Antibody substitutions against a cupin domain protein

The target is the (S)-ureidoglycine aminohydrolase cupin domain-containing protein from Pseudomonadota.

Target sequence: MQPIHFKLEGDAQFGEAKPLGKPVGVPIAQARLALNEEVPQADIGFWECTVGSFEREIMQAEYSYFLKGAGRFTPVGGETIEFKAGDSMYFSANTHGVWEVDEPVCKTYVIFKDSAQ

Starting antibody Fv, numbered sequentially along each chain: VH: EVQLVQSGAEVKKPGASVKVSCKASGYTFKRDYIHWVRQAPGQGLEWIGGIRISGGGTKYRQKFQGRVTMTADTSTSTVYMELSSLRSEDTAVYYCARQLVIGSYSSSGFGFDVWGQGTLVTVSS VL: DVQVTQSPSSLSASVGDRVTITCRSSQSNRGGGRKVKISWYLHKPGKAPQLLIYEDVIRDSGVPDRFSGSGSGTDFTLTISSLQPEDFATYYCMQNYRLLQTFGQGTKVEIK

Here is the predicted structure of the unmutated complex.
């Protein structure tokens, strides 16, 4: 089995940016993906997001590593977590909260699929 | 600038098959979903199914399972929908539509932001 | 099978009226937060449908401010704050649940 080589080289690899979630105030954050691949048990790729705040439902468990950016994530009923480039985060399935992006984010992610996929 | 252009109208007899094409231009065609939606005369919109461009994964509405096949050709930026064993109630305008992917495919809430012009398929004796 | 019930089926209104259309899903937060997401479309005869609202509340690019979406869980609403002549059309909600899509039956908005 040949490994998949994810090599993020620049802007041209990213798709179209759009708002997502439920925006909170201005500016309205825009997100886009690069090198997104579906493998048997997961979706893997790179995610970029501009400055802004939004409510987001994270329905599937996710591991992310932040390559660039800074901000906060506040889960419903939980404490605010500040993040920056070099950090990683694990979100259990069905994590709901608010993203506050202070500096444009780039992260690589693994989103774990449900077993029935 | 971003466009989906469909093949022309078709007239078919009951029991035949039809294959409708949907060609994308103006954006990178490989990471999104393309969906097919139809509207029969006097009826509402009906989702048929969708195909993930990368990897060719498909989901079909149960009522079309076994009669519909969707395929993608990334080298020509074209998606195809083939519907077999046609009946008169399959007479409809068939649309292709794009759904962008920005998160997990299974958790995406994006709608269909770009639509083809529609293809009339008429099934008559 | 997940059902989506849209109401009313039709309505008559005048330019300037506030119009509200509702969409109800039989599917809610199941499996610990597997939520439905709603998008809204405008459809005129002889034209392709046009996306108005996605992710329940987000207006698509170029959609006028008079269109707004609201709701959560199973109950969702499209509101047109001041109906314009170009808004007479049939409106559809569409539910996305695990990449399965289901349209409501449509709401025809007619000039009074």
């Amino acid at each position: 089995m040949q490994p998949i080589h994810f090599k993020l080289e620049g802007d041209a690899q990213f798709g179209e940016a759009k708002p997502l979630g439920k925006p909170v105030g201005v500016p309205i954050a825009q997100a886009r993906l690069a090198l997104n691949e579906e493998v048997p048990q997961a979706d893997i790729g790179f995610w970029e997001c501009t400055v802004g705040s939004f409510e987001r439902e994270i329905m599937q468990a996710e591991y992310s590593y932040f390559l660039k950016g800074a901000g906060r994530f506040t889960p419903v009923g939980g404490e605010t977590i500040e993040f920056k480039a070099g950090d990683s985060m694990y979100f259990s399935a069905n994590t709901h909260g608010v993203w506050e992006v202070d500096e444009p984010v780039c992260k690589t992610y693994v989103i774990f699929k449900d077993s029935a996929q | 600038e971003v466009q989906l252009v469909q093949s022309g109208a078709e007239v078919k007899k009951p029991g035949a098959s039809v294959k409708v094409s949907c060609k994308a231009s103006g954006y990178t065609f490989k990471r999104d979903y393309i969906h097919w939606v139809r509207q029969a005369p006097g009826q509402g919109l009906e989702w048929i199914g969708g195909i993930r461009i990368s990897g060719g994964g498909t989901k079909y509405r149960q009522k079309f399972q076994g009669r519909v096949t969707m395929t993608a050709d990334t080298s020509t930026s074209t998606v195809y929908m083939e519907l077999s064993s046609l009946r008169s109630e399959d007479t409809a305008v068939y649309y292709c539509a794009r759904q962008l992917v920005i998160g997990s495919y299974s958790s995406s809430g994006f709608g269909f932001d770009v639509w083809g012009q529609g293809t009339l398929v008429t099934v008559s004796s | 099978d997940v059902q989506v019930t849209q109401s009313p089926s039709s309505l008559s209104a005048s330019v300037g009226d506030r119009v509200t259309i509702t969409c109800r899903s039989s599917q809610s937060n199941r499996g610990g937060g597997r939520k439905v997401k709603i998008s809204w479309y405008l459809h005129k005869p002889g034209k392709a449908p046009q996306l108005l609202i996605y992710e329940d509340v987000i207006r698509d690019s170029g959609v006028p401010d008079r269109f707004s979406g609201s709701g959560s869980g199973t109950d969702f609403t499209l509101t047109i704050s001041s109906l314009q002549p170009e808004d007479f059309a049939t409106y559809y909600c569409m539910q996305n649940y695990r990449l399965l899509q289901t349209f409501g039956q449509g709401t025809k908005v007619e000039i009074k």

All structures and binding effects here are computed rather than measured, so they may be mistaken.

The first step changes light-chain Lys35 to Thr and Ile58 to Val. The lysine pairs with target Glu57 and touches Met59, while the isoleucine rests against target Pro19, Leu20 and Pro23. Predicted binding is about the same, so the starting design stays. Threonine replaces the salt bridge with hydrogen bonds, and valine loses Leu20 but keeps both prolines, which apparently suffices.

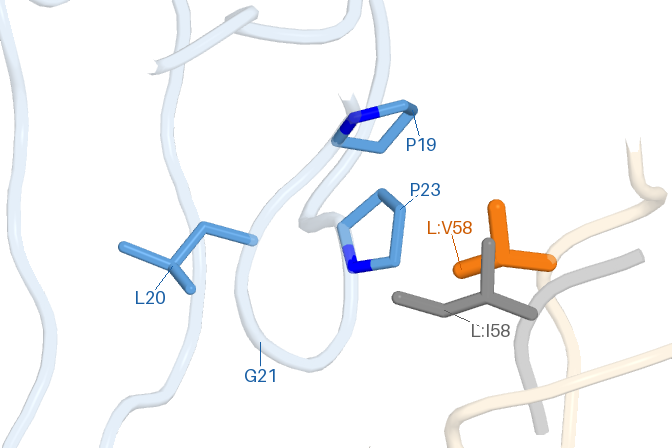
Light-chain Ile58 to Val near target Pro19, Leu20 and Pro23, with the old side chain gray, the new orange and the target blue. Each close-up shows one of several predicted models, with close polar atoms joined by dashes; the discussion ignores those that don't recur across predictions.

Next comes heavy-chain Tyr105 to Pro, where the tyrosine only grazes target Glu38 and Asp43. Modelled binding holds level, and the substitution is set aside. Proline meets target Arg56, but heavy-chain Ile102 leaves target Leu20, so gains and losses may cancel.

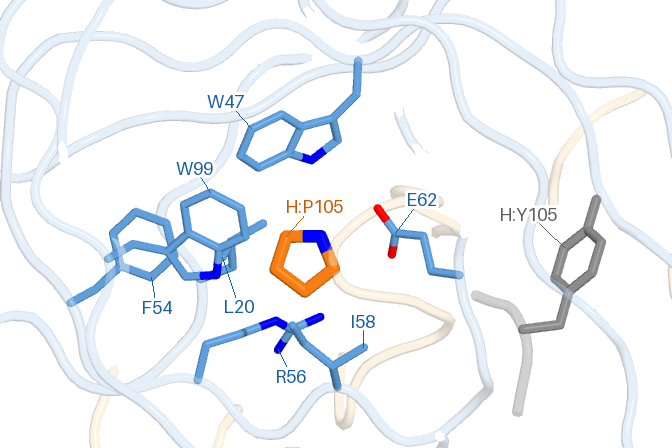
Heavy-chain Tyr105 to Pro, overlaid on the new pose, with target Trp47 and Arg56.

Heavy-chain Arg31 to Lys is paired with light-chain Glu55 to Asp. The arginine contacts target Leu35 and Asn36 and forms a salt bridge with Glu37; the glutamate hydrogen-bonds to the backbone of target Gly21. The prediction hardly moves, and neither is kept. Lysine retains only Asn36 and the shorter aspartate loses the hydrogen bond, suggesting that these polar links contribute little.

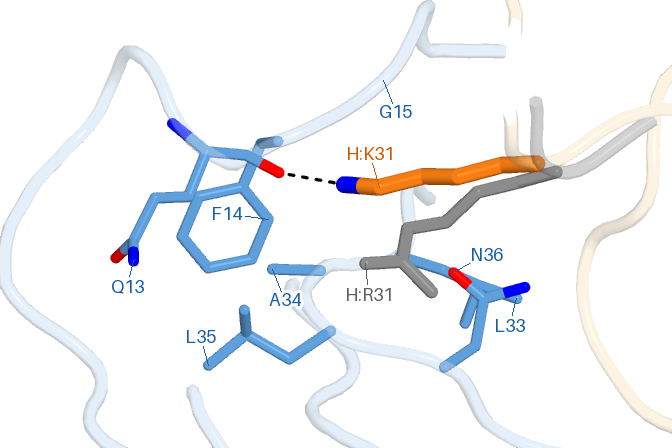
Heavy-chain Arg31 to Lys beside target Leu35 and Asn36.

The following step takes heavy-chain Leu100 to Trp and light-chain Gly33 to Leu. Leu100 lies against target Glu16 and Lys18, and Gly33 skims target Met59, Asn94 and His96. Expected binding is unchanged, so both are dropped. Tryptophan reaches the same partners and the new leucine finds no lasting one, so the added bulk seems unused.

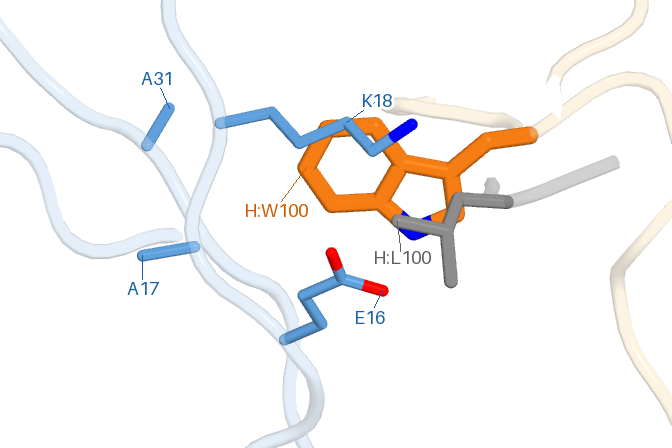
Heavy-chain Leu100 to Trp beside target Glu16 and Lys18.

Heavy-chain Arg31 to Met removes the charge facing target Glu37, while light-chain Gly32 to Asn alters a residue that brushes target Asn94. The pair is predicted to leave binding much as it is, and the starting design remains. Methionine settles against target Ala34, and asparagine has no stable contact. Again the arginine's salt bridge looks dispensable.

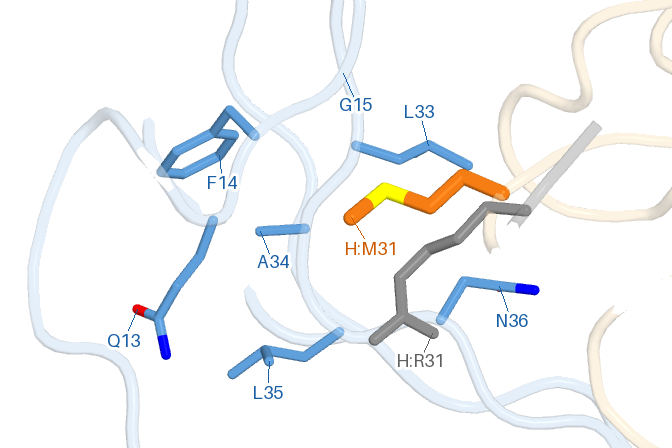
Heavy-chain Arg31 to Met near target Ala34, Leu35 and Asn36.

Now heavy-chain Ser107 to Phe joins light-chain Ile58 to Leu. The serine touches target Met59, and the isoleucine covers target Pro19, Leu20 and Pro23. This is predicted to strengthen binding and becomes the best design so far. Phenylalanine spans target Met59 and Gln60, leucine keeps the same partners, and heavy-chain Tyr105 closes onto target Glu38 and Asp43. An aromatic ring suits methionine's flexible, nonpolar side chain, but neither substitution is tested alone.

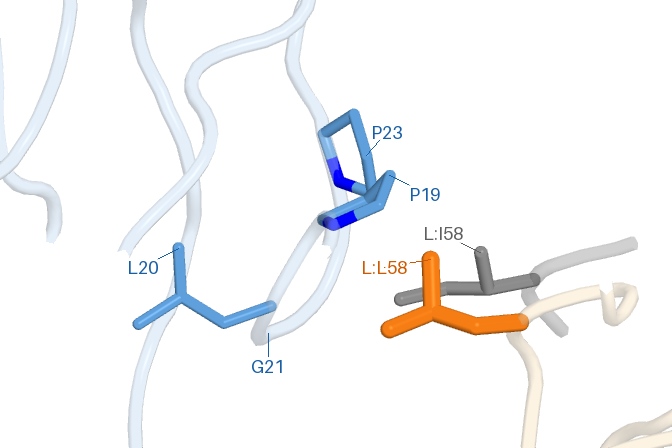
Light-chain Ile58 to Leu against target Pro19, Leu20 and Pro23.

On that background, heavy-chain Phe110 to Pro replaces a ring lying against target Lys18. Computed binding stays similar, and phenylalanine is retained. Proline also reaches Lys18, so a smaller nonpolar surface may be enough here.

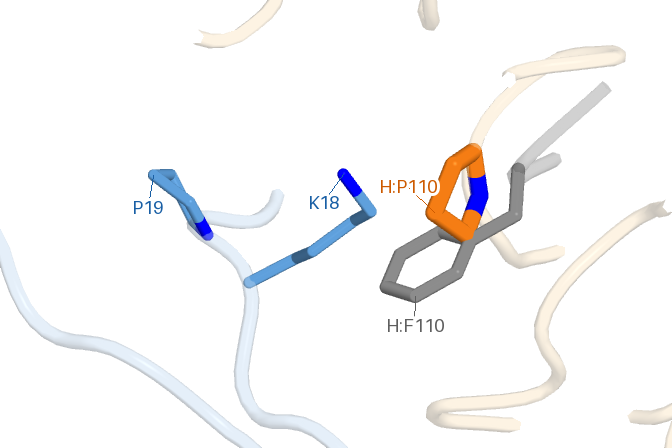
Heavy-chain Phe110 to Pro beside target Lys18 and Pro19.

Heavy-chain Ile102 to Phe changes a residue now in light contact with target Leu20, Ala31, Leu33, Trp47 and Arg56. It is predicted to weaken binding greatly and is discarded. The ring presses on target Lys18, Leu20, Arg32 and Leu33, but heavy-chain Ser104 and Tyr105 lose their respective hydrogen bonds to target Gln60 and Asn36. The larger side chain probably gains its contacts by displacing the rest of CDR-H3.

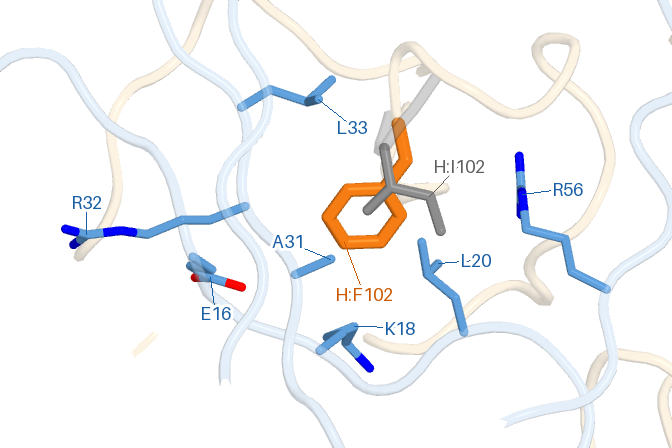
Heavy-chain Ile102 to Phe among target Lys18, Leu20, Arg32 and Leu33.

Another step combines heavy-chain Ser104 to Val with light-chain Gly33 to His. The serine hydrogen-bonds to target Gln60 and touches Ile111; the glycine sits loosely by target Met59 and Asn94. Predicted binding weakens sharply, and neither is kept. The antibody shifts, with valine against target Trp47 and Glu62 and histidine scarcely reaching Asn94. Trading a small hydroxyl-bearing residue for a branched, nonpolar one may unseat the loop, though histidine could share the blame.

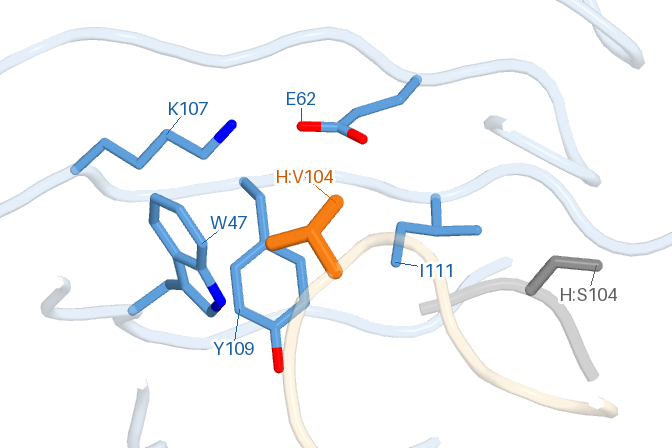
Heavy-chain Ser104 to Val, overlaid on the new pose, with target Trp47 and Glu62.

Heavy-chain Arg98 to Ser comes with light-chain Arg98 to Lys. These arginines form salt bridges with target Glu16 and Asp114, respectively. The pair is predicted to weaken binding severely and is rejected. The variant cannot be placed reliably on the target, so its contacts offer no explanation. Serine removes a charge that lysine preserves, making the heavy-chain substitution the likelier, though unproven, cause.

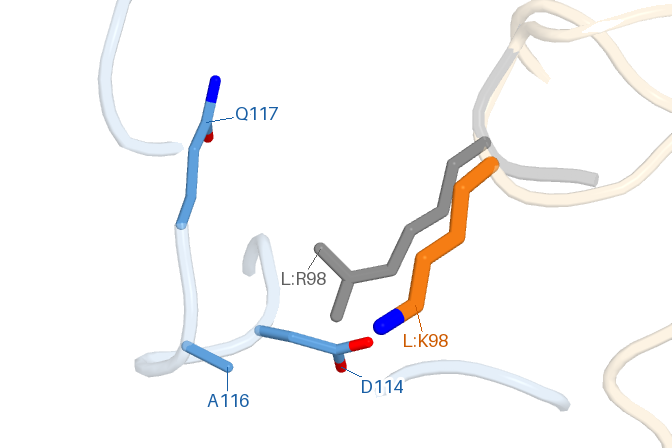
Light-chain Arg98 to Lys, overlaid on the earlier pose, near target Asp114.

In the light chain, Gly33 to Tyr accompanies Lys35 to Arg. The glycine only skirts target Met59 and Asn94, and the lysine pairs with target Glu57. Together they are predicted to strengthen binding, and both carry forward. Tyrosine lies against Asn94, arginine keeps the salt bridge while reaching Met59, and light-chain Lys37 also pairs with Glu57. Broader coverage with the charge preserved is a plausible reason, although the credit cannot be divided.

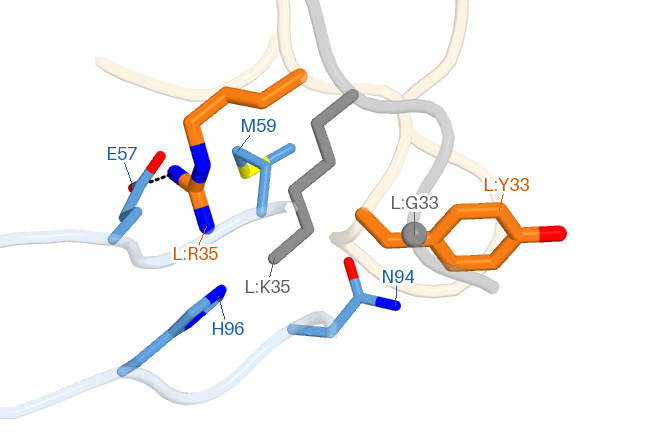
Light-chain Gly33 to Tyr and Lys35 to Arg with target Glu57, Met59, Asn94 and His96.

Light-chain Gly32 to Ala adds a methyl group to a residue just within reach of target His96. Little changes in predicted binding, so glycine stays. Alanine merely grazes target Asn94 and presumably buries too little surface to matter.

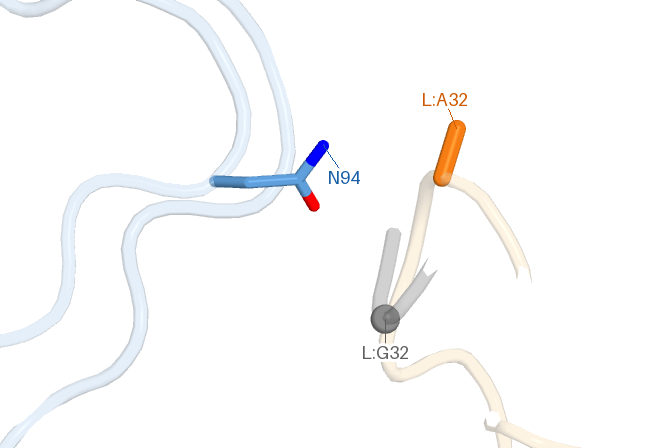
Light-chain Gly32 to Ala, overlaid on the new pose, near target Asn94.

Heavy-chain Phe107 to Asp is then tried with light-chain Gly32 to Phe. The existing ring covers target Met59 and Gln60, while the glycine brushes target His96. This step is predicted to weaken binding, and the best design so far stands. In a shifted pose, aspartate pairs with target Arg56 and still touches Met59, while the new phenylalanine meets target Val76 and makes a backbone hydrogen bond to His96. These gains apparently fail to repay lost CDR-H3 contacts, and either substitution could be responsible.

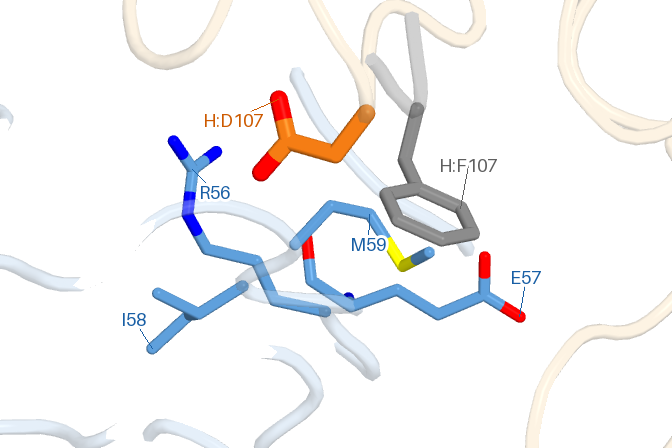
Heavy-chain Phe107 to Asp, overlaid on the new pose, with target Arg56 and Met59.

Heavy-chain Tyr105 to Pro returns, with the tyrosine now hydrogen-bonded to target Asn36 and Asp43 and resting against Glu38. Here it is predicted to strengthen binding and is kept. Proline sits against target Asp43 and Ile111, while heavy-chain Lys30, Arg52 and Ser54 gain polar links to target Glu37, Asp43 and Glu38, respectively. A compact, rigid residue may let the neighboring loops approach this acidic patch. Since the same substitution is neutral in the starting design, its value seems to depend on the intervening changes.

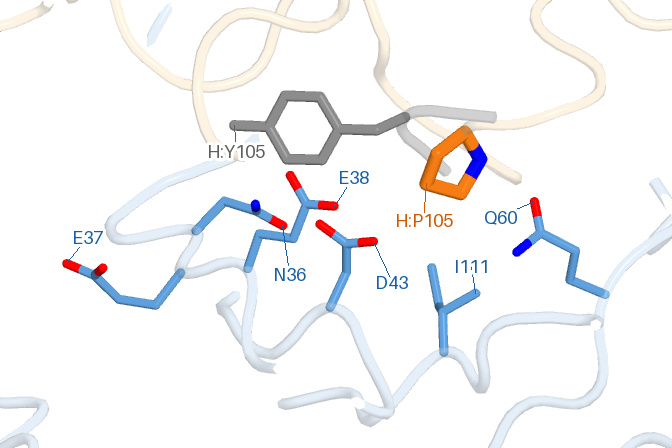
Heavy-chain Tyr105 to Pro among target Asn36, Glu38, Asp43 and Ile111.

Light-chain Leu58 to Tyr alters the side chain covering target Pro19, Leu20 and Pro23. Modelled binding weakens by a large margin, so leucine stays. Tyrosine keeps Pro23 and hydrogen-bonds to the backbone of target Gly21, but gives up Pro19 and Leu20, and light-chain Tyr54 loses its bond to Pro19. With valine, isoleucine and leucine all tolerated, the long, polar-tipped ring probably fits this nonpolar patch poorly.

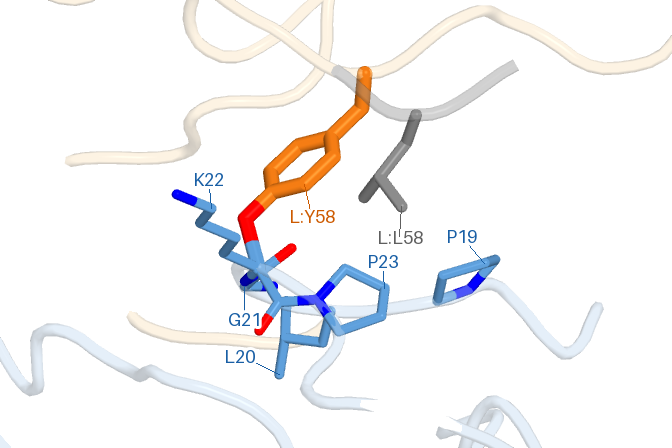
Light-chain Leu58 to Tyr along target Pro19, Leu20, Gly21 and Pro23.

In the heavy chain, Gly103 to Asn is combined with Ser106 to Gly. Gly103 lightly touches target Arg56 and Ile111, and the Ser106 backbone hydrogen-bonds to target Gln60. The prediction is much weaker binding, and both are dropped. Asparagine contacts target Leu20, the Gln60 bond disappears, and heavy-chain Ser54 and Gly55 lose their bonds to target Glu38. Glycine permits unusual backbone angles, so removing one, adding one or both may reshape the loop.

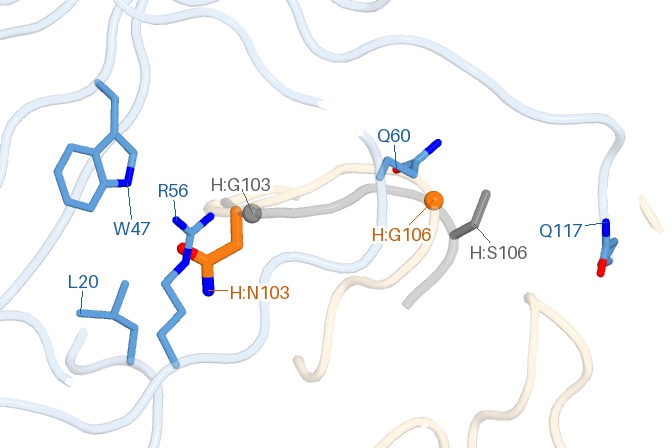
Heavy-chain Gly103 to Asn and Ser106 to Gly near target Leu20, Arg56 and Gln60.

The best design overall carries heavy-chain Pro105 and Phe107 with light-chain Tyr33, Arg35 and Leu58, and is predicted to bind far more strongly than the start.

Its sequence: VH: EVQLVQSGAEVKKPGASVKVSCKASGYTFKRDYIHWVRQAPGQGLEWIGGIRISGGGTKYRQKFQGRVTMTADTSTSTVYMELSSLRSEDTAVYYCARQLVIGSPSFSGFGFDVWGQGTLVTVSS VL: DVQVTQSPSSLSASVGDRVTITCRSSQSNRGGYRRVKISWYLHKPGKAPQLLIYEDVLRDSGVPDRFSGSGSGTDFTLTISSLQPEDFATYYCMQNYRLLQTFGQGTKVEIK

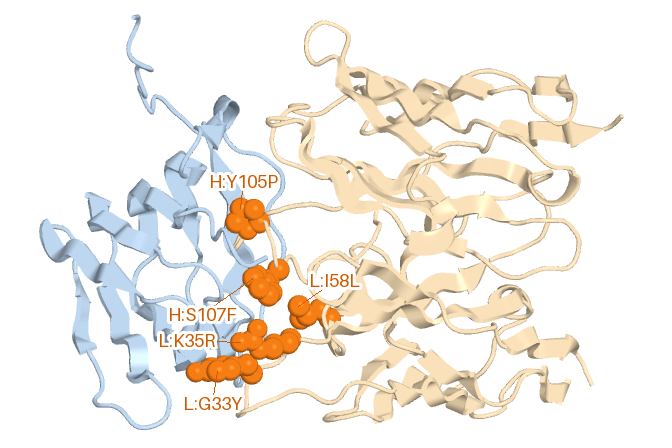
The final complex, with the target pale blue, the antibody pale orange and side chains differing from the start as orange spheres.

For this target, the predictions favor a closely fitted CDR-H3. In the heavy chain, that means aliphatic Ile102 against target Lys18, Ala31 and Leu33, small polar Ser104 at target Gln60, and aromatic Phe107 over target Met59. With the other substitutions present, compact Pro105 suits target Asp43 and Ile111. In the light chain, they favor Tyr33 against target Asn94 and His96, and a medium aliphatic side chain at position 58 over target Pro19, Leu20 and Pro23.

The favored designs also meet the target's acids with positive charge: heavy-chain Arg98 at Glu16, heavy-chain Arg52 at Glu38 and Asp43, and light-chain Arg34 and Lys37 at Glu57, where Arg34 takes over from Arg35 in the final model. Heavy-chain positions 31, 100 and 110 appear more forgiving. The predictions argue against aromatic bulk at heavy-chain 102 or light-chain 58. Less certainly, because those substitutions come in pairs, they disfavor removing the charge at heavy-chain 98, placing an acid at heavy-chain 107, or disturbing the small residues at heavy-chain 103, 104 and 106.